# Mutating a nanobody against an anti-sigma regulatory factor

The target was an anti-sigma regulatory factor from Actinomycetota.

Target sequence: MSATSLVGLDTETADVVELEVPASAAYIAVVRTAAAGLAARVDLTLDRIEDLRIAVDEACALLVAGTDDGAATTTTLRCVFVLEEPSLTVEVSGPRTDLPARSAFAWSVLSALVDSVESGEHDDGRTWLRLVVRRGSGQWG

Starting nanobody, numbered sequentially along the chain: QVQLVESGGGLVQVGGSLRLSCVVSGSDFSNSSVGWYRQAPGKRREMVADINTLGETDYAGSVKGRFTISRDNAKKTSYLQMNNVKPEDTGVYYCRLILGGLYWGQGTQVTVSS

All structures and effects on binding described here were predicted by computation, and none was measured.

Round 1. Leu99Phe, in the binder's CDR3, improved the modelled interface. The leucine had only grazed target Glu91, His122 and Arg130, whereas the phenylalanine packed against target His122 and Trp128. A broad, flat ring probably suited these aromatic neighbours better than a branched aliphatic chain did. Elsewhere, binder Trp104 lost its contact with target Thr13, but the variant still came out ahead and became the current lead.

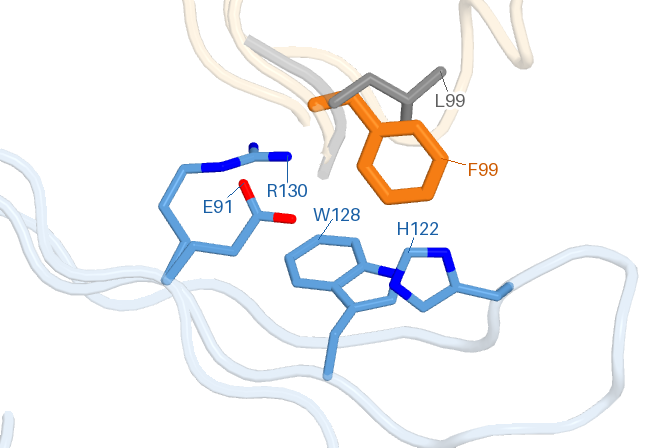
Leu99Phe, with the old side chain in gray, the new one in orange, and target Glu91, His122, Trp128 and Arg130 in blue. These views use one predicted model apiece and draw its polar contacts as dashes; only those that persist from model to model count as bonds in the text.

Round 2. With Asp50Pro in CDR2, the modelled interface deteriorated sharply. The aspartate had formed a salt bridge with target Arg134, and the proline variant could not be placed reliably on the target. Proline has no charge to offer an arginine, and it also restricts the backbone and removes an amide hydrogen, so lost attraction, local distortion or both may have been responsible. Asp50 was kept.

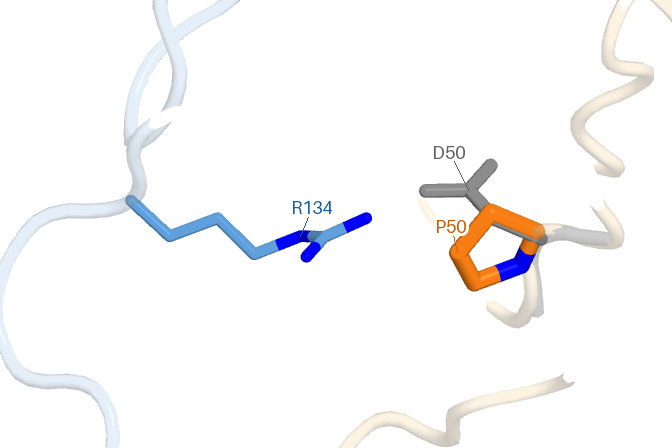
Asp50Pro, laid onto the earlier design's pose, with target Arg134.

Round 3. Asn31Asp, in CDR1, caused a large deterioration of the modelled interface. The asparagine had hydrogen-bonded to the backbone of target Glu121 and rested against Trp128, while its own backbone bonded to target Arg130. No dependable binding arrangement emerged for the variant. Aspartate has nearly the same shape, but its side chain cannot donate a hydrogen bond, and its negative charge may have been unwelcome near Glu121. The mutation was dropped.

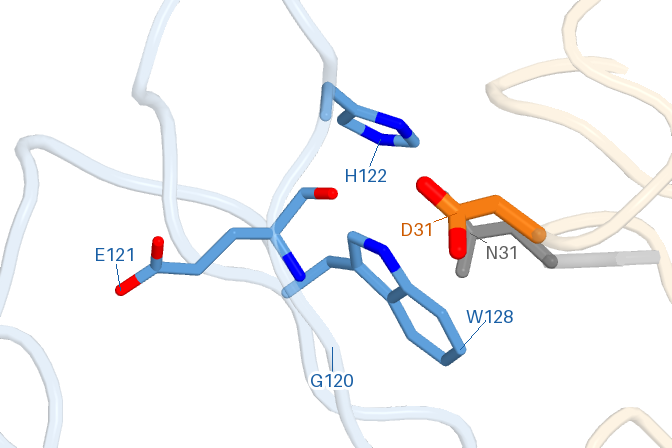
Asn31Asp with target Gly120, Glu121, His122 and Trp128.

Round 4. After Asn52Gly in CDR2, the modelled interface deteriorated greatly. In the current lead, Asn52 made a hydrogen bond to target Ser116 and lay against Glu118, both in a strand. Glycine has no side chain to do either job and makes a loop more flexible, which could explain why the variant's position on the target became uncertain. The asparagine stayed.

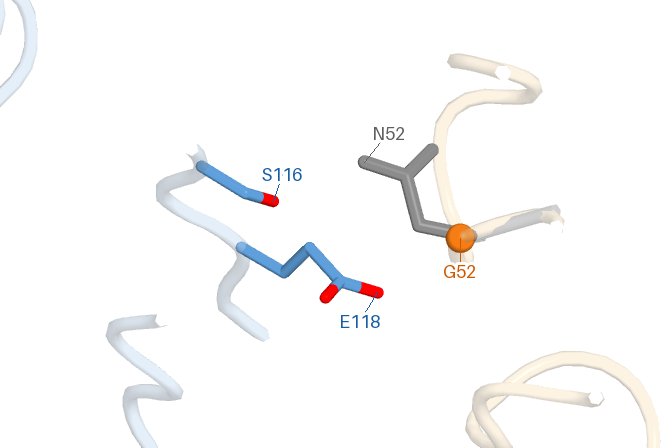
Asn52Gly, superimposed on the earlier design's pose, with target Ser116 and Glu118.

Round 5. Asn31Leu, in CDR1, left the modelled interface far worse than that of the current lead. The predicted complex was too uncertain for new contacts to be read from it. Leucine is close to asparagine in size and, unlike the aspartate of round 3, is uncharged, yet it too cannot donate a side-chain hydrogen bond to the backbone of target Glu121. That shared shortcoming suggested the amide group mattered, and Asn31 was retained.

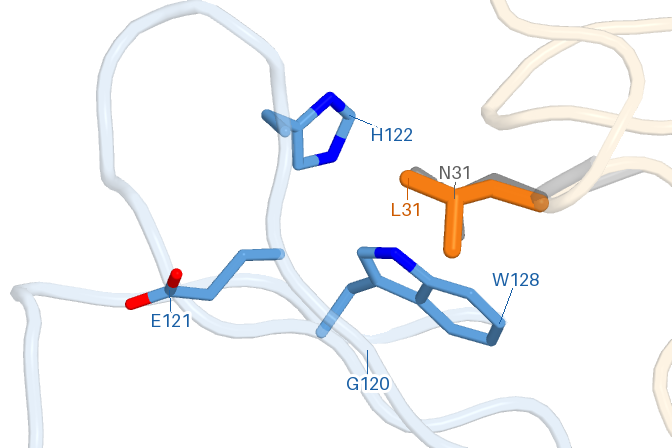
Asn31Leu, laid onto the earlier design's pose, with target Gly120, Glu121, His122 and Trp128.

Round 6. With Asp58Tyr in CDR2, the modelled interface improved greatly. The aspartate had both packed against target Arg134 and formed a salt bridge with it, while the tyrosine kept the packing without the charge pairing. An aromatic ring can lie along an arginine and interact favorably with its flat, positive head. Because binder Asp50 already offered Arg134 a countercharge, such a surface may have been worth more than another acid. Tyr58 joined Phe99 in the current lead.

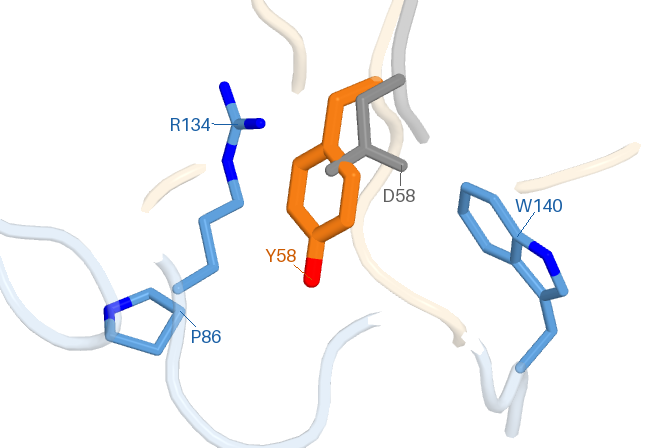
Asp58Tyr with target Pro86, Arg134 and Trp140.

Round 7. Gly55Leu, in CDR2, left the modelled interface essentially unchanged. Neither glycine nor leucine made lasting contact with the target, so the added hydrophobic bulk apparently had nothing to rest on. The neighbouring binder residue Leu54 did gain packing against target Glu118, but this brought no clear benefit, and the mutation was not carried forward.

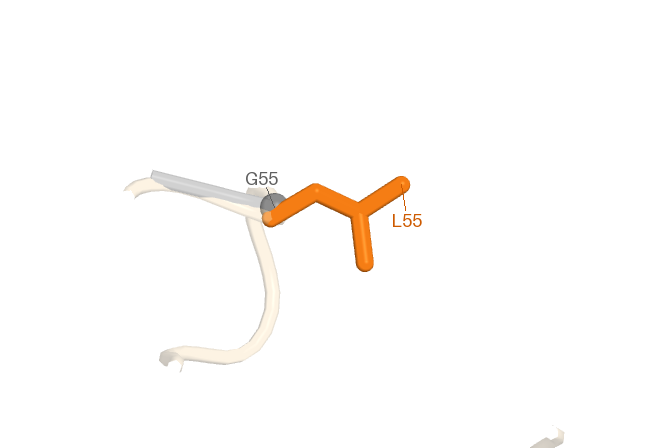
Gly55Leu, with no target residue near enough to be drawn.

Round 8. Phe99Pro, in CDR3, made the modelled interface deteriorate severely. The ring that had packed against target His122 and Trp128 was gone, and the variant found no trustworthy placement. Since the original leucine had been tolerated with only glancing contact, lost packing was probably not the whole cause. Proline may also have bent the loop, disturbing the backbone hydrogen bonds from binder Gly100 to target Arg78 and Glu91. Phe99 remained.

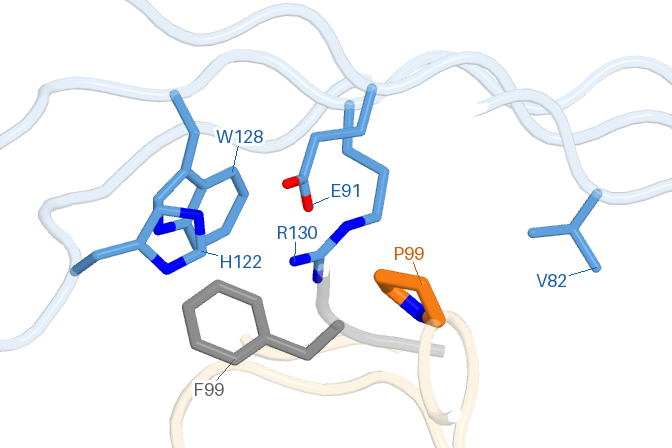
Phe99Pro with target Val82, Glu91, His122, Trp128 and Arg130.

Round 9. Following Arg96Glu, at the base of CDR3, the modelled interface deteriorated by a wide margin. The arginine had lain against target Glu84 and formed a salt bridge with it, whereas the variant's binding geometry could not be predicted with confidence. Reversing the charge presumably replaced an attraction with repulsion between acids. The current lead kept Arg96.

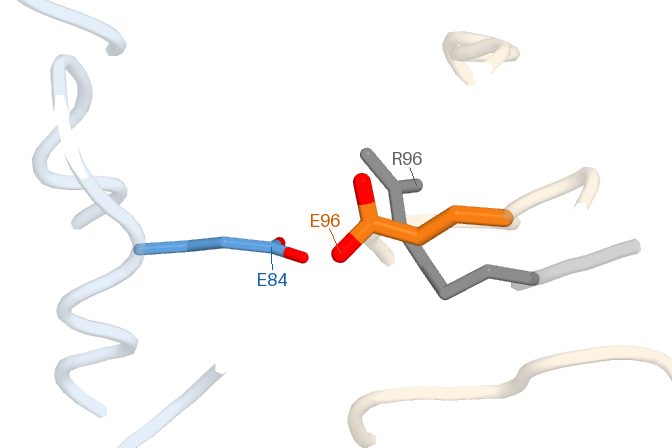
Arg96Glu with target Glu84.

Round 10. Tyr58Glu, in CDR2, brought a steep deterioration in the modelled interface. Like the tyrosine, the glutamate packed against target Arg134, but it formed no salt bridge despite its opposite charge. A narrow, flexible acid seemed a poor substitute for the ring, perhaps because it gave up contact with water and gained little in return. Tyr58 was kept.

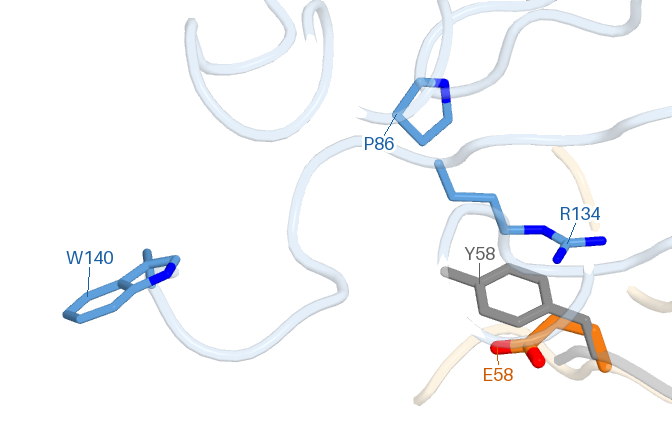
Tyr58Glu with target Pro86, Arg134 and Trp140.

Round 11. After Ser33Leu in CDR1, the modelled interface improved. Serine and leucine both packed against target Arg130, so no new partner accounted for the gain. One possibility is that the larger, nonpolar leucine covered the hydrocarbon stem of that arginine more fully. Leu33 was carried forward with Tyr58 and Phe99 as the current lead.

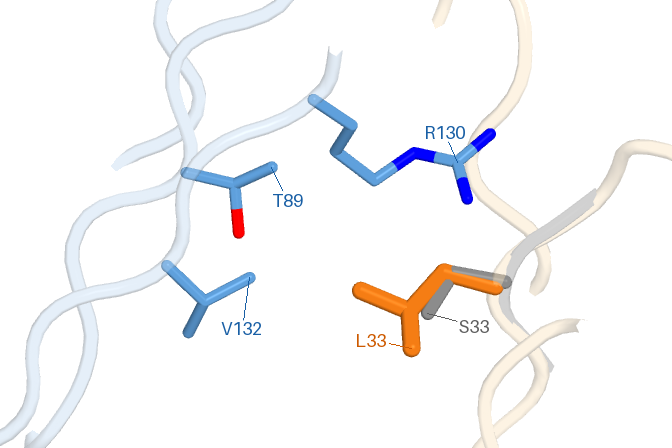
Ser33Leu with target Thr89, Arg130 and Val132.

Round 12. With Arg96Tyr in CDR3, the modelled interface deteriorated. The arginine's packing and salt bridge with target Glu84 disappeared, and the tyrosine found no consistent partner. Other contacts shifted: binder framework residue Arg45 took up a salt bridge with Glu84, and binder Tyr58 gained packing against target Pro86 as binder Met47 lost it. These rearrangements apparently did not make up for the missing positive charge at position 96, and the mutation was set aside.

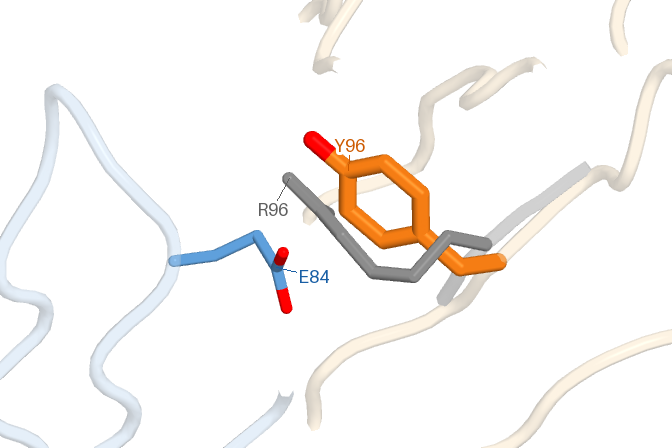
Arg96Tyr with target Glu84.

Round 13. Tyr58Asp restored the starting residue in CDR2, and the modelled interface deteriorated. In the current lead, the tyrosine packed against target Arg134 and also against Gly138 and Gln139 near the target's C terminus. Aspartate stayed against Arg134 and recovered the salt bridge, but it lost the other contacts, and binder Met47 came away from target Pro86. As in rounds 6 and 10, broad packing appeared to count for more here than negative charge. The tyrosine stayed.

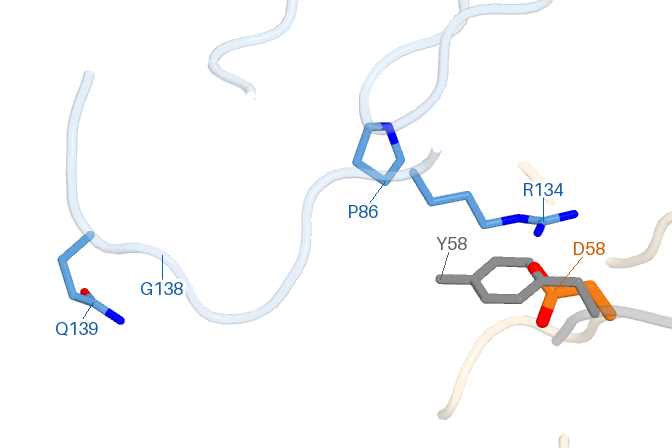
Tyr58Asp with target Pro86, Arg134, Gly138 and Gln139.

Round 14. Leu54Lys, in CDR2, made no appreciable difference to the modelled interface. The leucine had only brushed target Arg102, Val117 and Glu118. The lysine formed a hydrogen bond to the backbone of Val117, but it also brought its positive charge close to that of Arg102. The new bond and the repulsion may have roughly cancelled, and the current lead retained Leu54.

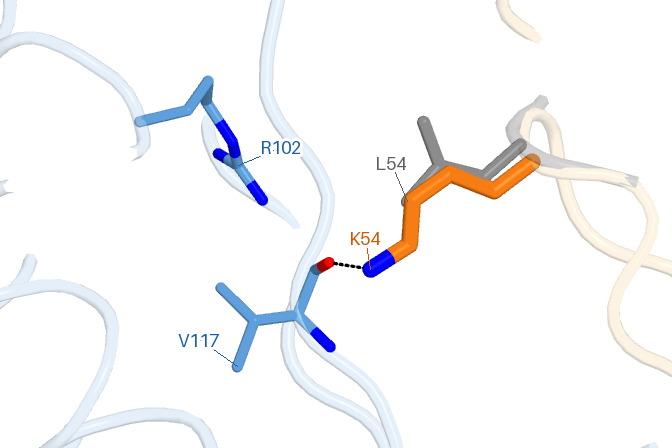
Leu54Lys with target Arg102 and Val117.

Round 15. With Arg96Lys in CDR3, the modelled interface held about level. Lysine preserved the salt bridge with target Glu84, though not the arginine's packing against it. Taken with the glutamate and tyrosine variants, this suggested that positive charge was the main requirement at position 96 and that the exact shape mattered less. As the mutation offered no clear gain, Arg96 remained.

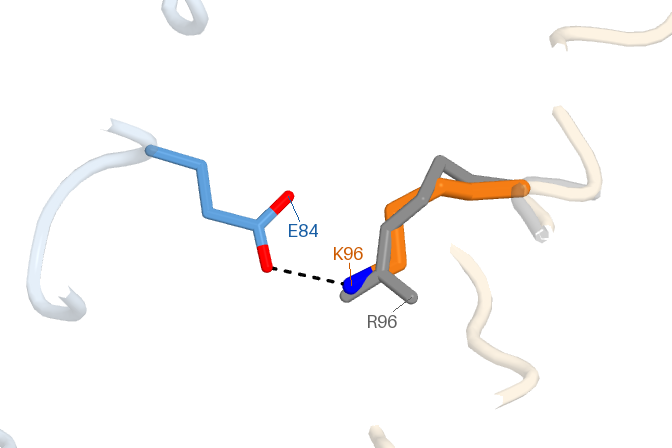
Arg96Lys with target Glu84.

Round 16. Asn31Leu was tried again in CDR1, now alongside Leu33 and Tyr58, and the modelled interface deteriorated, though less steeply than in round 5. This time the contacts could be read. Leucine still packed against target Trp128, and its backbone still bonded to target Arg130, but the hydrogen bond to the backbone of target Glu121 was missing. That supported the inference that this bond made asparagine valuable. The mutations adopted since round 5 may have helped hold the binder in place without it. Asn31 was kept.

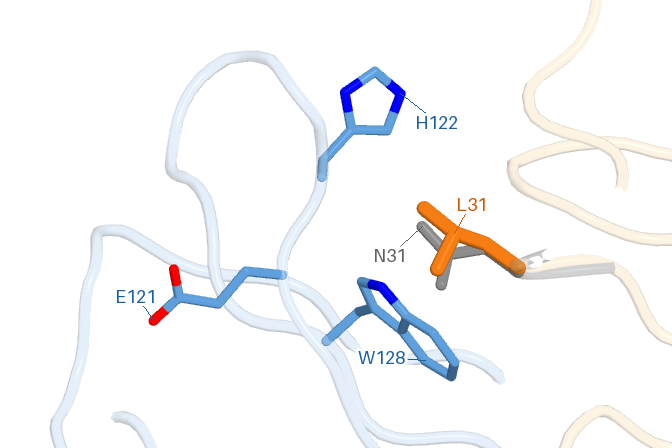
Asn31Leu with target Glu121, His122 and Trp128.

The best design overall was the one from round 11, which carried Ser33Leu, Asp58Tyr and Leu99Phe. Its modelled interface was greatly improved over that of the starting nanobody and was predicted with confidence.

Final sequence: QVQLVESGGGLVQVGGSLRLSCVVSGSDFSNSLVGWYRQAPGKRREMVADINTLGETYYAGSVKGRFTISRDNAKKTSYLQMNNVKPEDTGVYYCRLIFGGLYWGQGTQVTVSS

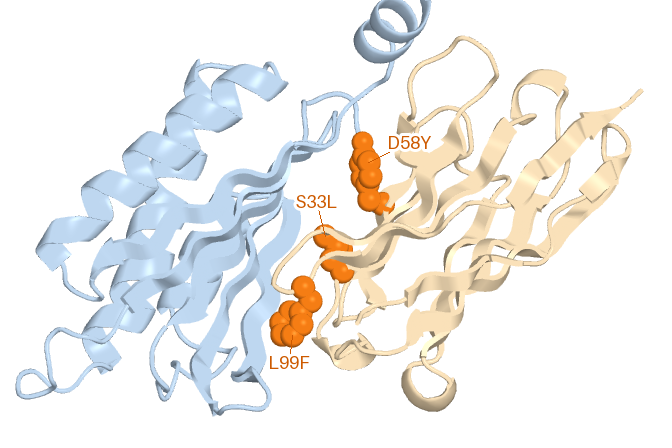
The whole final complex, with the target in pale blue, the binder in pale orange, and the side chains that differ from the start as orange spheres.

Against this target, the predictions favored a binder that covered the strand surface with large, uncharged side chains while keeping its polar anchors. The preferred packing residues were an aromatic ring at binder position 99 against target His122 and Trp128, leucine at 33 against target Arg130, and tyrosine at 58 against target Arg134, Gly138 and Gln139. The tyrosine gave the largest gain, even though it cost a salt bridge.

The favored anchors were a positive residue, arginine or lysine, at binder position 96 for target Glu84, and asparagine at 31 for the backbone of target Glu121. Binder Asp50, paired with target Arg134, and binder Asn52, bonded to target Ser116, also appeared worth keeping, although each was tested only with a residue that alters backbone behavior. Other modelled contacts were never tested by mutation, including binder Tyr37 with target Glu84, binder Thr53 with target Glu118, and binder Ile98 and Leu102 around target Val82.

The predictions disfavored proline at binder positions 50 and 99, glycine at 52, acids at 31, 58 and 96, leucine at 31 and tyrosine at 96. They showed little to gain from lysine at 54 or leucine at 55, where the binder made little or no contact to begin with.